# Side-chain recognition between a minibinder and a MoaD/ThiS family protein

The target was a MoaD/ThiS family protein from the TACK group of archaea, and its partner was a helical minibinder of 80 residues.

Target sequence: MPKVNVNYFANLRELMGVREEKYKVKEGTTLADLLLTHIPNKHPKVSERWKIQVFEIEGGEIKYERDGTPSLKYLVLINGISYTSIREGKKRPGLRYKLKDGDDISILPPVGGG

Starting binder sequence: DVDGLAEEAIRLINKAYKAGAISEEKFKRYMRMANGLRNFYRNVVLSLPKGSISETYAEFAREGLKKLIKKLKEILAAHQ

Co-folded model of the target and the binder:
């Protein structure tokens, strides 16, 4: 089972109550699964505020892109590299990036934040 | 300071690999992380106006490099 570390920054530290924490996830778990399911399930009392803060919201619900993945407000880096820049061959998996053992994921407030 | 931390991390990664303390897979992963954090600082942090966002992003880069340095020092110490 991959073990990953999640680092929270700025207002997320107060919301989550910790600066960082580890997650054990099953093989095949994606970055989207971590953000949508694993993190809020571990923090049920703040799960709605987590979703509102990290994701773009439209009509009271998480906005989804045409490819079926959620639209993020926050910047997410995997091992120092933005998830949008990671390539698997010629493809960029984006939020469908499969988590690997030892991955270090950081969640940062947006630039120019609206 | 971020450049200094990145150079120290890279030095330790090379040392650990040469000593056989880390695999080729871990060597490539740690090098990508060290260079990624340095490039994030150089290309993103330094291009931002001074303020709470740039300070947060700088903290991310420094803390990431410090954690990597600490991990490599522990690996090298245990390999003795």

The site lay mainly on the target's strands and adjoining loops. Target residues F9, L75, L77 and L108 formed a hydrophobic patch that continued into a loop bearing P109, P110 and V111. Around it lay the loop residues N79, G80 and I81 and a polar rim that included N7, R13, R19, E20, D103 and D104.

All structures and effects on binding described here were computed, not measured. Each candidate was made from the running best, initially the starting design, and compared with it.

## Candidate 1: F60W

Binder residue F60, on helix 3, lay against target residues F9, L77, S106 and L108. With tryptophan in its place, the candidate ranked far worse. No reliable binding geometry emerged, so new contacts could not be assigned. The larger indole ring may have been difficult to fit between the helix and the target's strands.

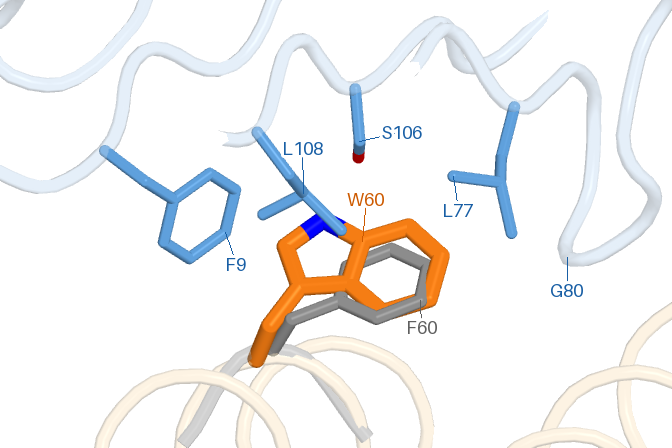
F60W laid onto the earlier design's pose, with the old side chain in gray, the new one in orange and target residues F9, L77, S106 and L108 in blue. These views use one predicted model apiece and draw its polar contacts as dashes; the discussion ignores those that don't recur across predictions.

## Candidate 2: Y57R

Y57R replaced a helix 3 tyrosine that contacted the target's L75, L108, P109 and V111 and hydrogen-bonded to the backbone of P109. The predicted effect was strongly negative, and the binder's placement became uncertain. Arginine can donate hydrogen bonds, but its flexible, charged side chain was probably a poor substitute for an aromatic ring among these nonpolar residues.

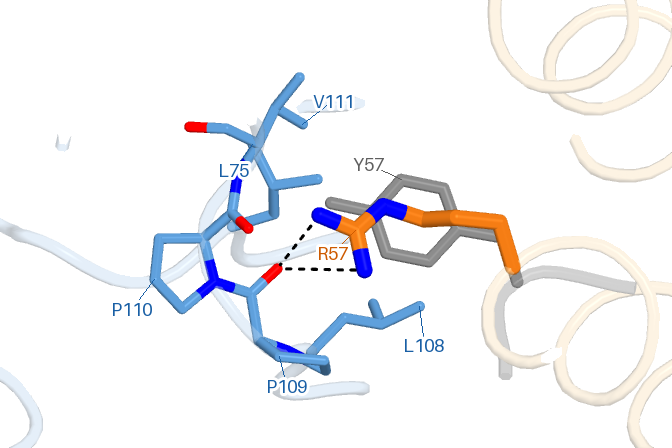
Y57R with target residues L75, L108, P109, P110 and V111.

## Candidate 3: F60L

Leucine was substituted for the binder's F60, whose ring met F9, L77, S106 and L108 of the target. This made a far poorer predicted binder, with no well-defined bound arrangement. Hydrophobicity alone was evidently insufficient here. Shape may have mattered, since a forked leucine fills space differently from a flat ring.

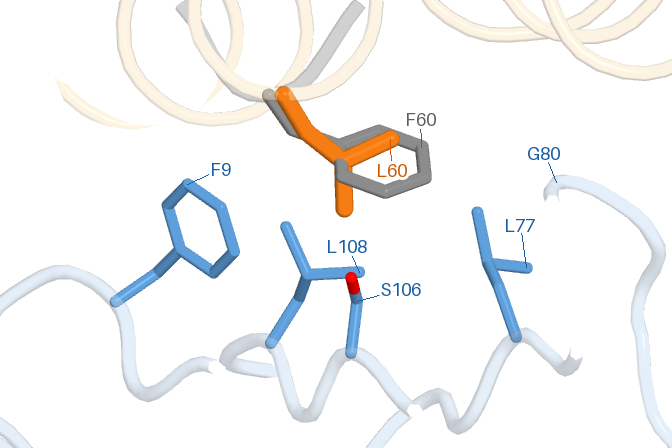
F60L with target residues F9, L77, S106 and L108.

## Candidate 4: Y57Q

Glutamine took the place of binder Y57, removing the ring that lay among target residues L75, L108, P109 and V111 and the hydroxyl that bonded to the P109 backbone. The modelled interaction became much weaker, and the complex could not be predicted with confidence. As with arginine, a hydrogen-bond donor without the aromatic surface appeared inadequate, even when it carried no charge.

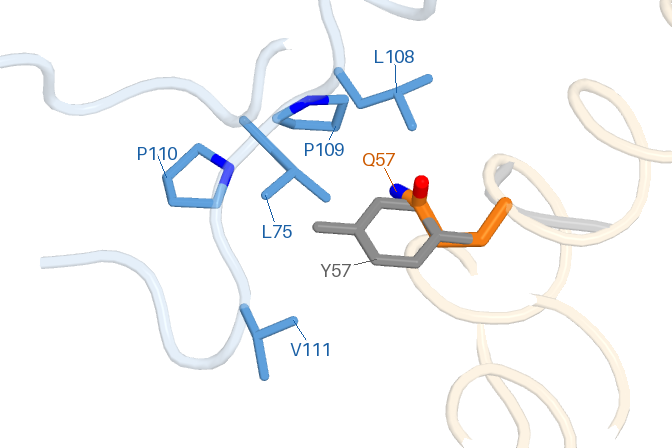
Y57Q laid onto the earlier design's pose, beside target residues L75, L108, P109 and V111.

## Candidate 5: G36Q

G36Q added a side chain to binder helix 2 where glycine had only grazed the target's G80. The substitution was predicted to be neutral and was not kept. Q36 reached target I81, while binder R29 lost its hydrogen bond to the backbone of target D101. The gain and the loss may have offset each other.

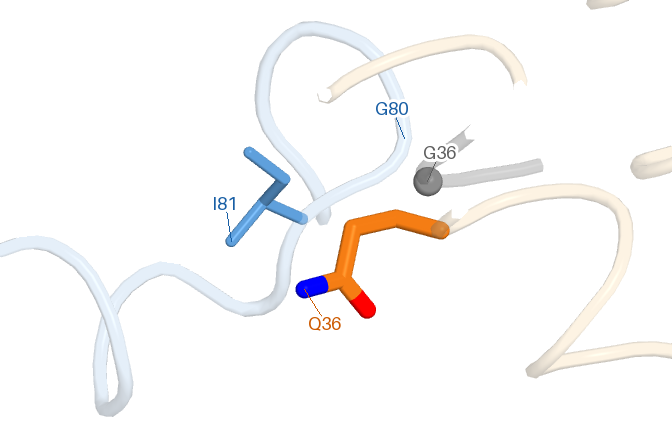
G36Q with target residues G80 and I81.

## Candidate 6: F40Y

F40, on binder helix 2, rested on the target's L75 and L77, and F40Y added a hydroxyl to the tip of its ring. The change was predicted to be strongly deleterious and left no dependable model of the complex. A plausible reason was that the hydrophobic patch offered the hydroxyl neither room nor a hydrogen-bond partner. The starting design remained the running best.

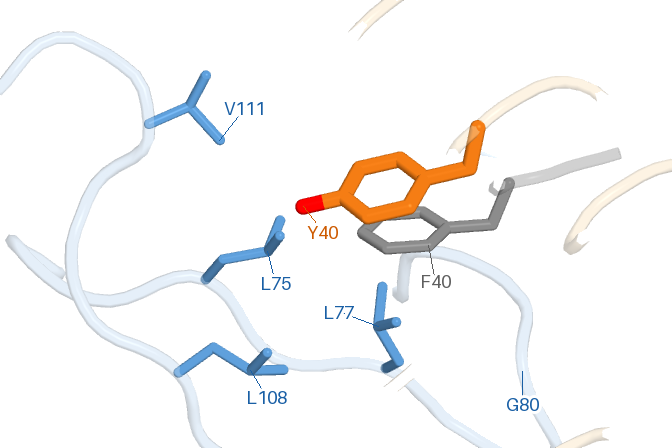
F40Y with target residues L75, L77, L108 and V111.

## Candidate 7: F60A

F60A reduced to a methyl group the binder side chain that had contacted target F9, L77, S106 and L108. The candidate ranked far better and became the running best. A60 still touched F9 and L108, and binder F40 gained a contact with target L108.

Alanine may have let the helices settle more closely on the target, and it also favors helical structure. Size was not the whole explanation, because leucine had fared much worse than the larger phenylalanine. The variants together suggested a tight space that tolerated a flat phenyl ring but suited a methyl group best.

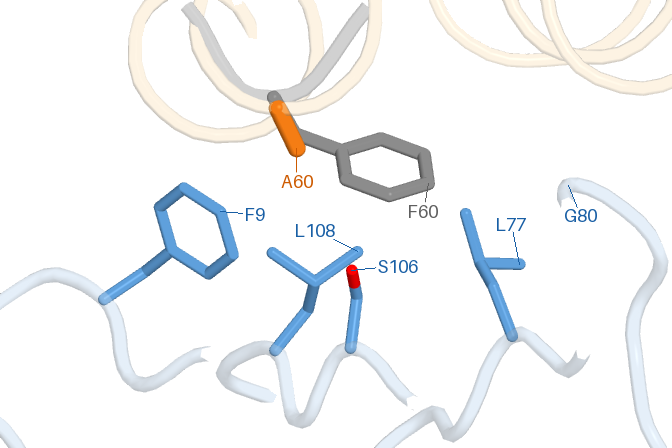
F60A with target residues F9, L77, S106 and L108.

## Candidate 8: R32N

In the design now carrying A60, R32N shortened a helix 2 arginine that made only glancing contact with target N79 and I81. The ranking was essentially unchanged, and arginine was retained. Asparagine brushed the same residues just as lightly, which suggested that neither length nor positive charge contributed much here.

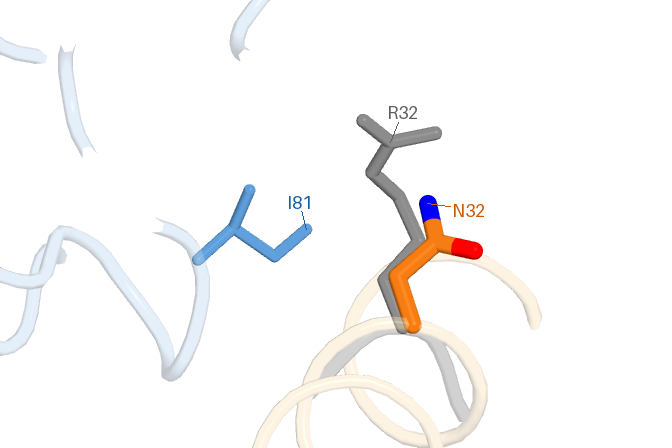
R32N with target residue I81.

## Candidate 9: E59A/K67H

E59A/K67H altered two charged residues of binder helix 3. E59 had formed salt bridges with target R13 and R19, while K67 had formed them with target E20 and D104 and hydrogen-bonded to N7. The predicted effect was negative, and the pair was discarded.

A59 scarcely reached target F9, and H67 made only a hydrogen bond to E20. Lost charge pairing along the rim was the likely cause, although the cost could not be apportioned between the substitutions.

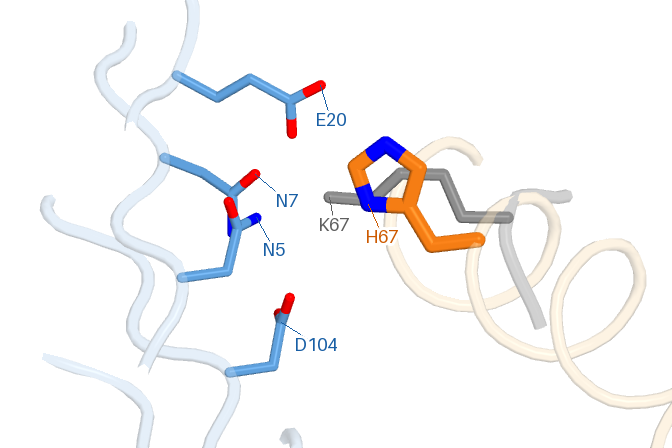
K67H with target residues N5, N7, E20 and D104.

## Candidate 10: K67R

K67R exchanged one basic side chain for another at the binder position that engaged target N7, E20 and D104. The modelled interaction grew stronger, and R67 joined A60 in the running best.

Arginine kept the hydrogen bond to N7 and the salt bridge with D104, gave up the bridge with E20, and lay closely against N7. Elsewhere, binder R29 gained a salt bridge with target D103. The broad, planar guanidinium group may have matched this polar surface better than the compact amino group of lysine.

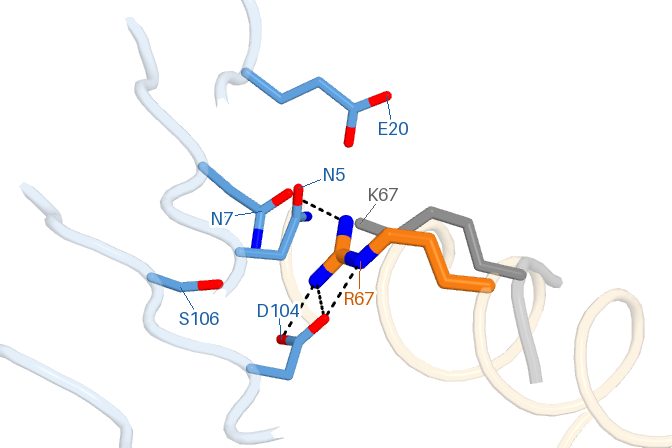
K67R with target residues N5, N7, E20, D104 and S106.

## Candidate 11: G36L

Leucine replaced binder G36, which had been in marginal contact with the target's G80 and I81. The candidate ranked far worse and was dropped, with no trustworthy orientation found for it. Leucine's branched bulk may have crowded the target loop in a way that the more flexible glutamine avoided. Glutamine had been tested before A60 and R67 were introduced, however, so the available space may also have differed.

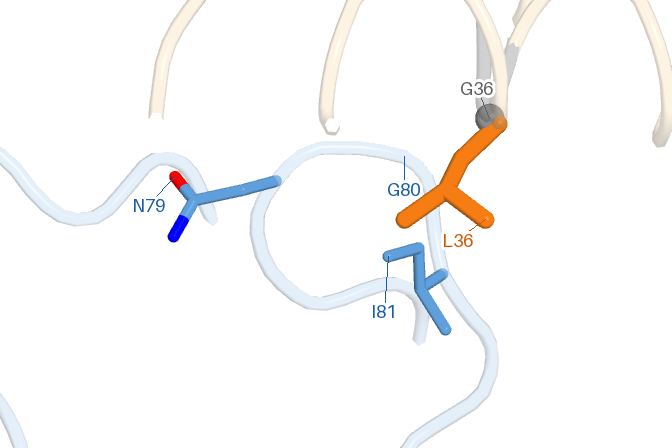
G36L laid onto the earlier design's pose, beside target residues N79, G80 and I81.

## Candidate 12: R29F/L37F

R29F/L37F placed two phenylalanines on binder helix 2. R29 had hydrogen-bonded to the backbone of target D101 and paired with D103, and L37 had rested against target G80. The result was a better predicted binder, and both substitutions entered the running best.

F29 traded the polar interactions for contact with target N79 and G102, while F37 covered N79 as well as G80. Glycine leaves the backbone accessible and asparagine ends in a flat amide, so these loops plausibly offered good surfaces for aromatic rings. Neither substitution was tested alone, and the gain could be credited only to the pair.

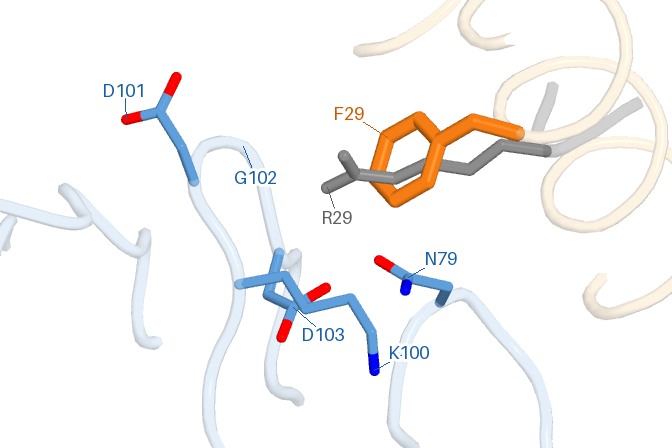
R29F with target residues N79, D101, G102 and D103.

## Candidate 13: R32G

R32G removed a binder side chain that, in the new running best, leaned on target I81. The predicted effect was negligible, and the substitution was not adopted. G32 lost the I81 contact and only skimmed target N79, implying that the arginine's contact had been worth little.

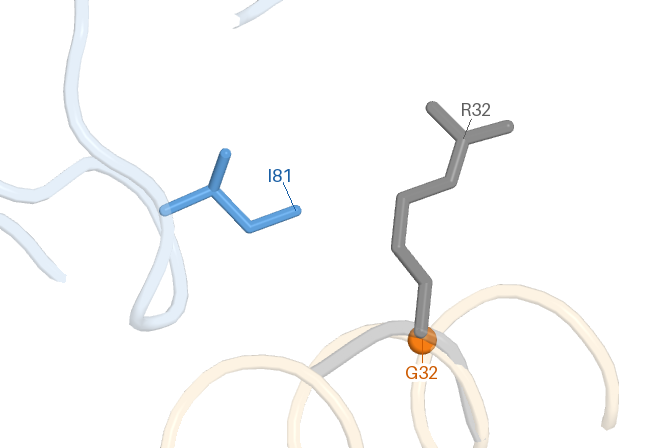
R32G with target residue I81.

## Candidate 14: F40V

Binder F40 by now spanned the target's L75, L77 and L108. Its replacement by valine was predicted to be deleterious, so phenylalanine stayed. V40 reached only L77, and contacts also disappeared between binder F29, M33 and Y57 and target G102, D104 and P109, respectively.

Valine was probably too short to cover the patch, and the other losses suggested that F40 helped to seat both helices. Taken with F40Y, this pointed to a preference for a large, wholly nonpolar side chain.

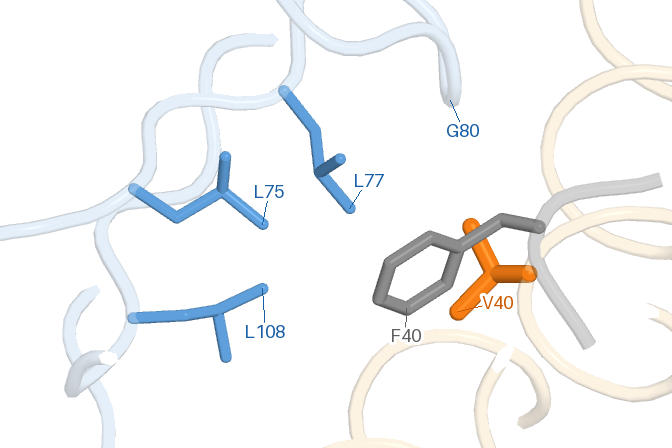
F40V with target residues L75, L77, G80 and L108.

## Candidate 15: R32E

R32E reversed the charge of the binder arginine lying against target I81. The candidate ranked about level with the running best, which was retained. Glutamate made the same contact, presumably through its methylene groups. With asparagine and glycine also tolerated, the position appeared largely indifferent to charge and size.

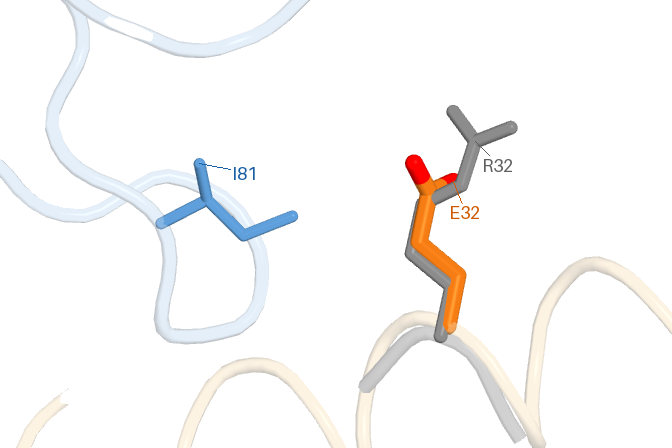
R32E with target residue I81.

## Candidate 16: L48I

L48, in a binder loop, contacted target V111 and was exchanged for its isomer isoleucine. The modelled interaction stayed about as strong, and leucine was kept. I48 also met V111, so this contact at the end of the hydrophobic patch seemed insensitive to where the side chain branched.

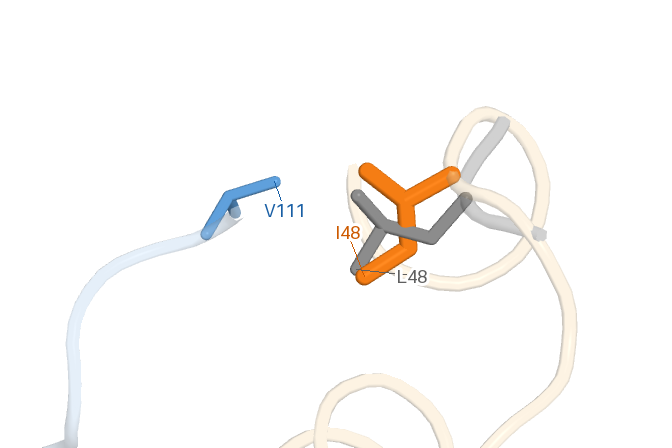
L48I with target residue V111.

## Candidate 17: M33R

M33R introduced a charge on binder helix 2, where methionine had lain against target N79 and D104. It was predicted to be neutral and was not carried forward. R33 preserved those contacts and added hydrogen bonds to target N79 and the G102 backbone. Meanwhile, binder F29 lost contact with N79, and binder T56 with target F9. These losses, along with the cost of stripping water from a charged group, may have cancelled the new bonds.

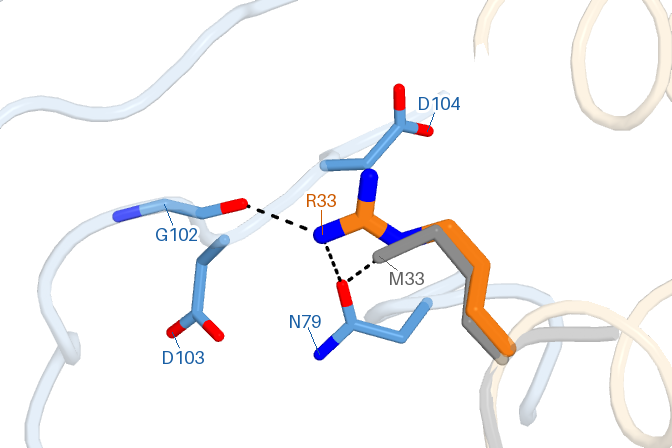
M33R with target residues N79, G102, D103 and D104.

## Candidate 18: F37Y

F37Y added a hydroxyl to the binder ring that covered target N79 and G80. The candidate was a comparable predicted binder, leaving the running best unchanged. Y37 kept the ring contacts and hydrogen-bonded to target D104. That bond perhaps just compensated for the hydroxyl's lost interactions with water, making it acceptable here although it had been costly at position 40.

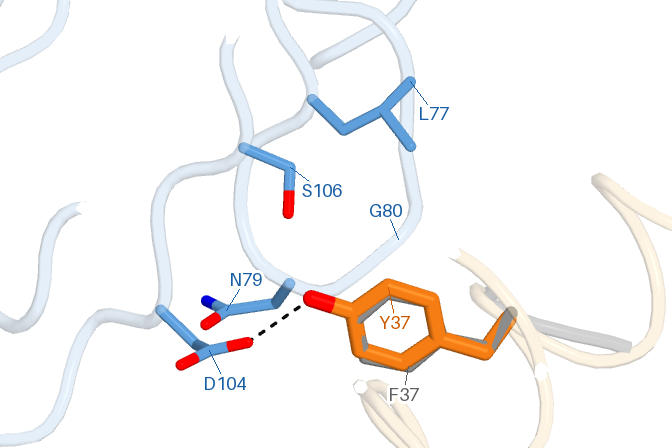
F37Y with target residues L77, N79, G80, D104 and S106.

## Candidate 19: I53T

I53, on binder helix 3, sat against the target's P109 and V111. Substituting the smaller, more polar threonine had no appreciable predicted effect, and isoleucine was retained. T53 made only faint contact with target P110 and V111, suggesting that close packing at this position was dispensable.

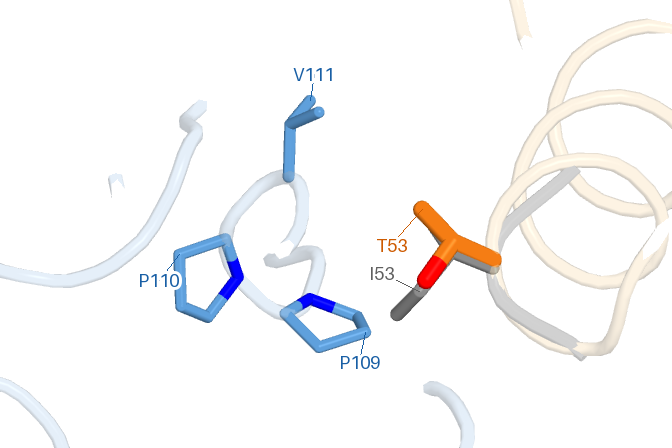
I53T with target residues P109, P110 and V111.

## The resulting design

The best design overall was candidate 12, which carried R29F/L37F/F60A/K67R relative to the start. It ranked far better than the starting design, and its interface was predicted with confidence.

Final binder sequence: DVDGLAEEAIRLINKAYKAGAISEEKFKFYMRMANGFRNFYRNVVLSLPKGSISETYAEAAREGLKRLIKKLKEILAAHQ

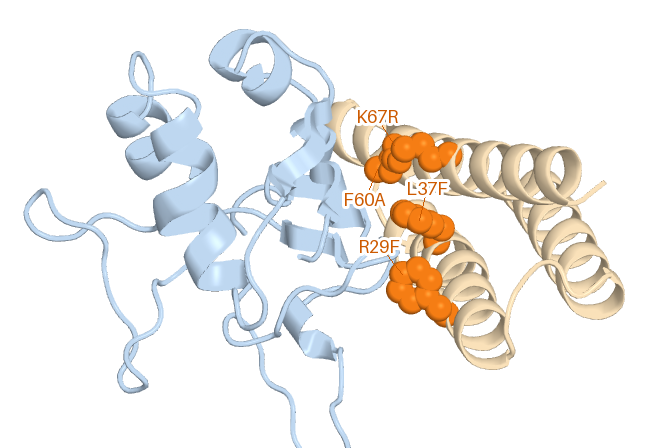
The final complex, with the target in pale blue, the binder in pale orange and the side chains of R29F/L37F/F60A/K67R as orange spheres.

## What the target asked of a binder

At the hydrophobic center, the predictions favored aromatic side chains alongside a very small one. Binder F40 covered the target's L75, L77 and L108, while binder Y57 combined nonpolar contact with a hydrogen bond to the backbone of target P109. At binder position 60, facing target F9 and L108, alanine was much the best residue tried, even though phenylalanine touched more of the target.

Around this center, the predictions favored arginine at binder position 67, against target N7 and D104, and phenylalanines together at 29 and 37, over the target's N79, G80 and G102. Tyrosine served about equally well at 37. Keeping binder E59 opposite target R13 and R19 seemed prudent, although its contribution was never isolated. Binder positions 32, 33, 48 and 53 accepted the substitutions tried, and added hydrogen bonds did not by themselves improve predicted binding.

The predictions disfavored tryptophan or leucine at binder position 60, arginine or glutamine at 57, tyrosine or valine at 40, leucine at 36, and the joint removal of the charges at 59 and 67.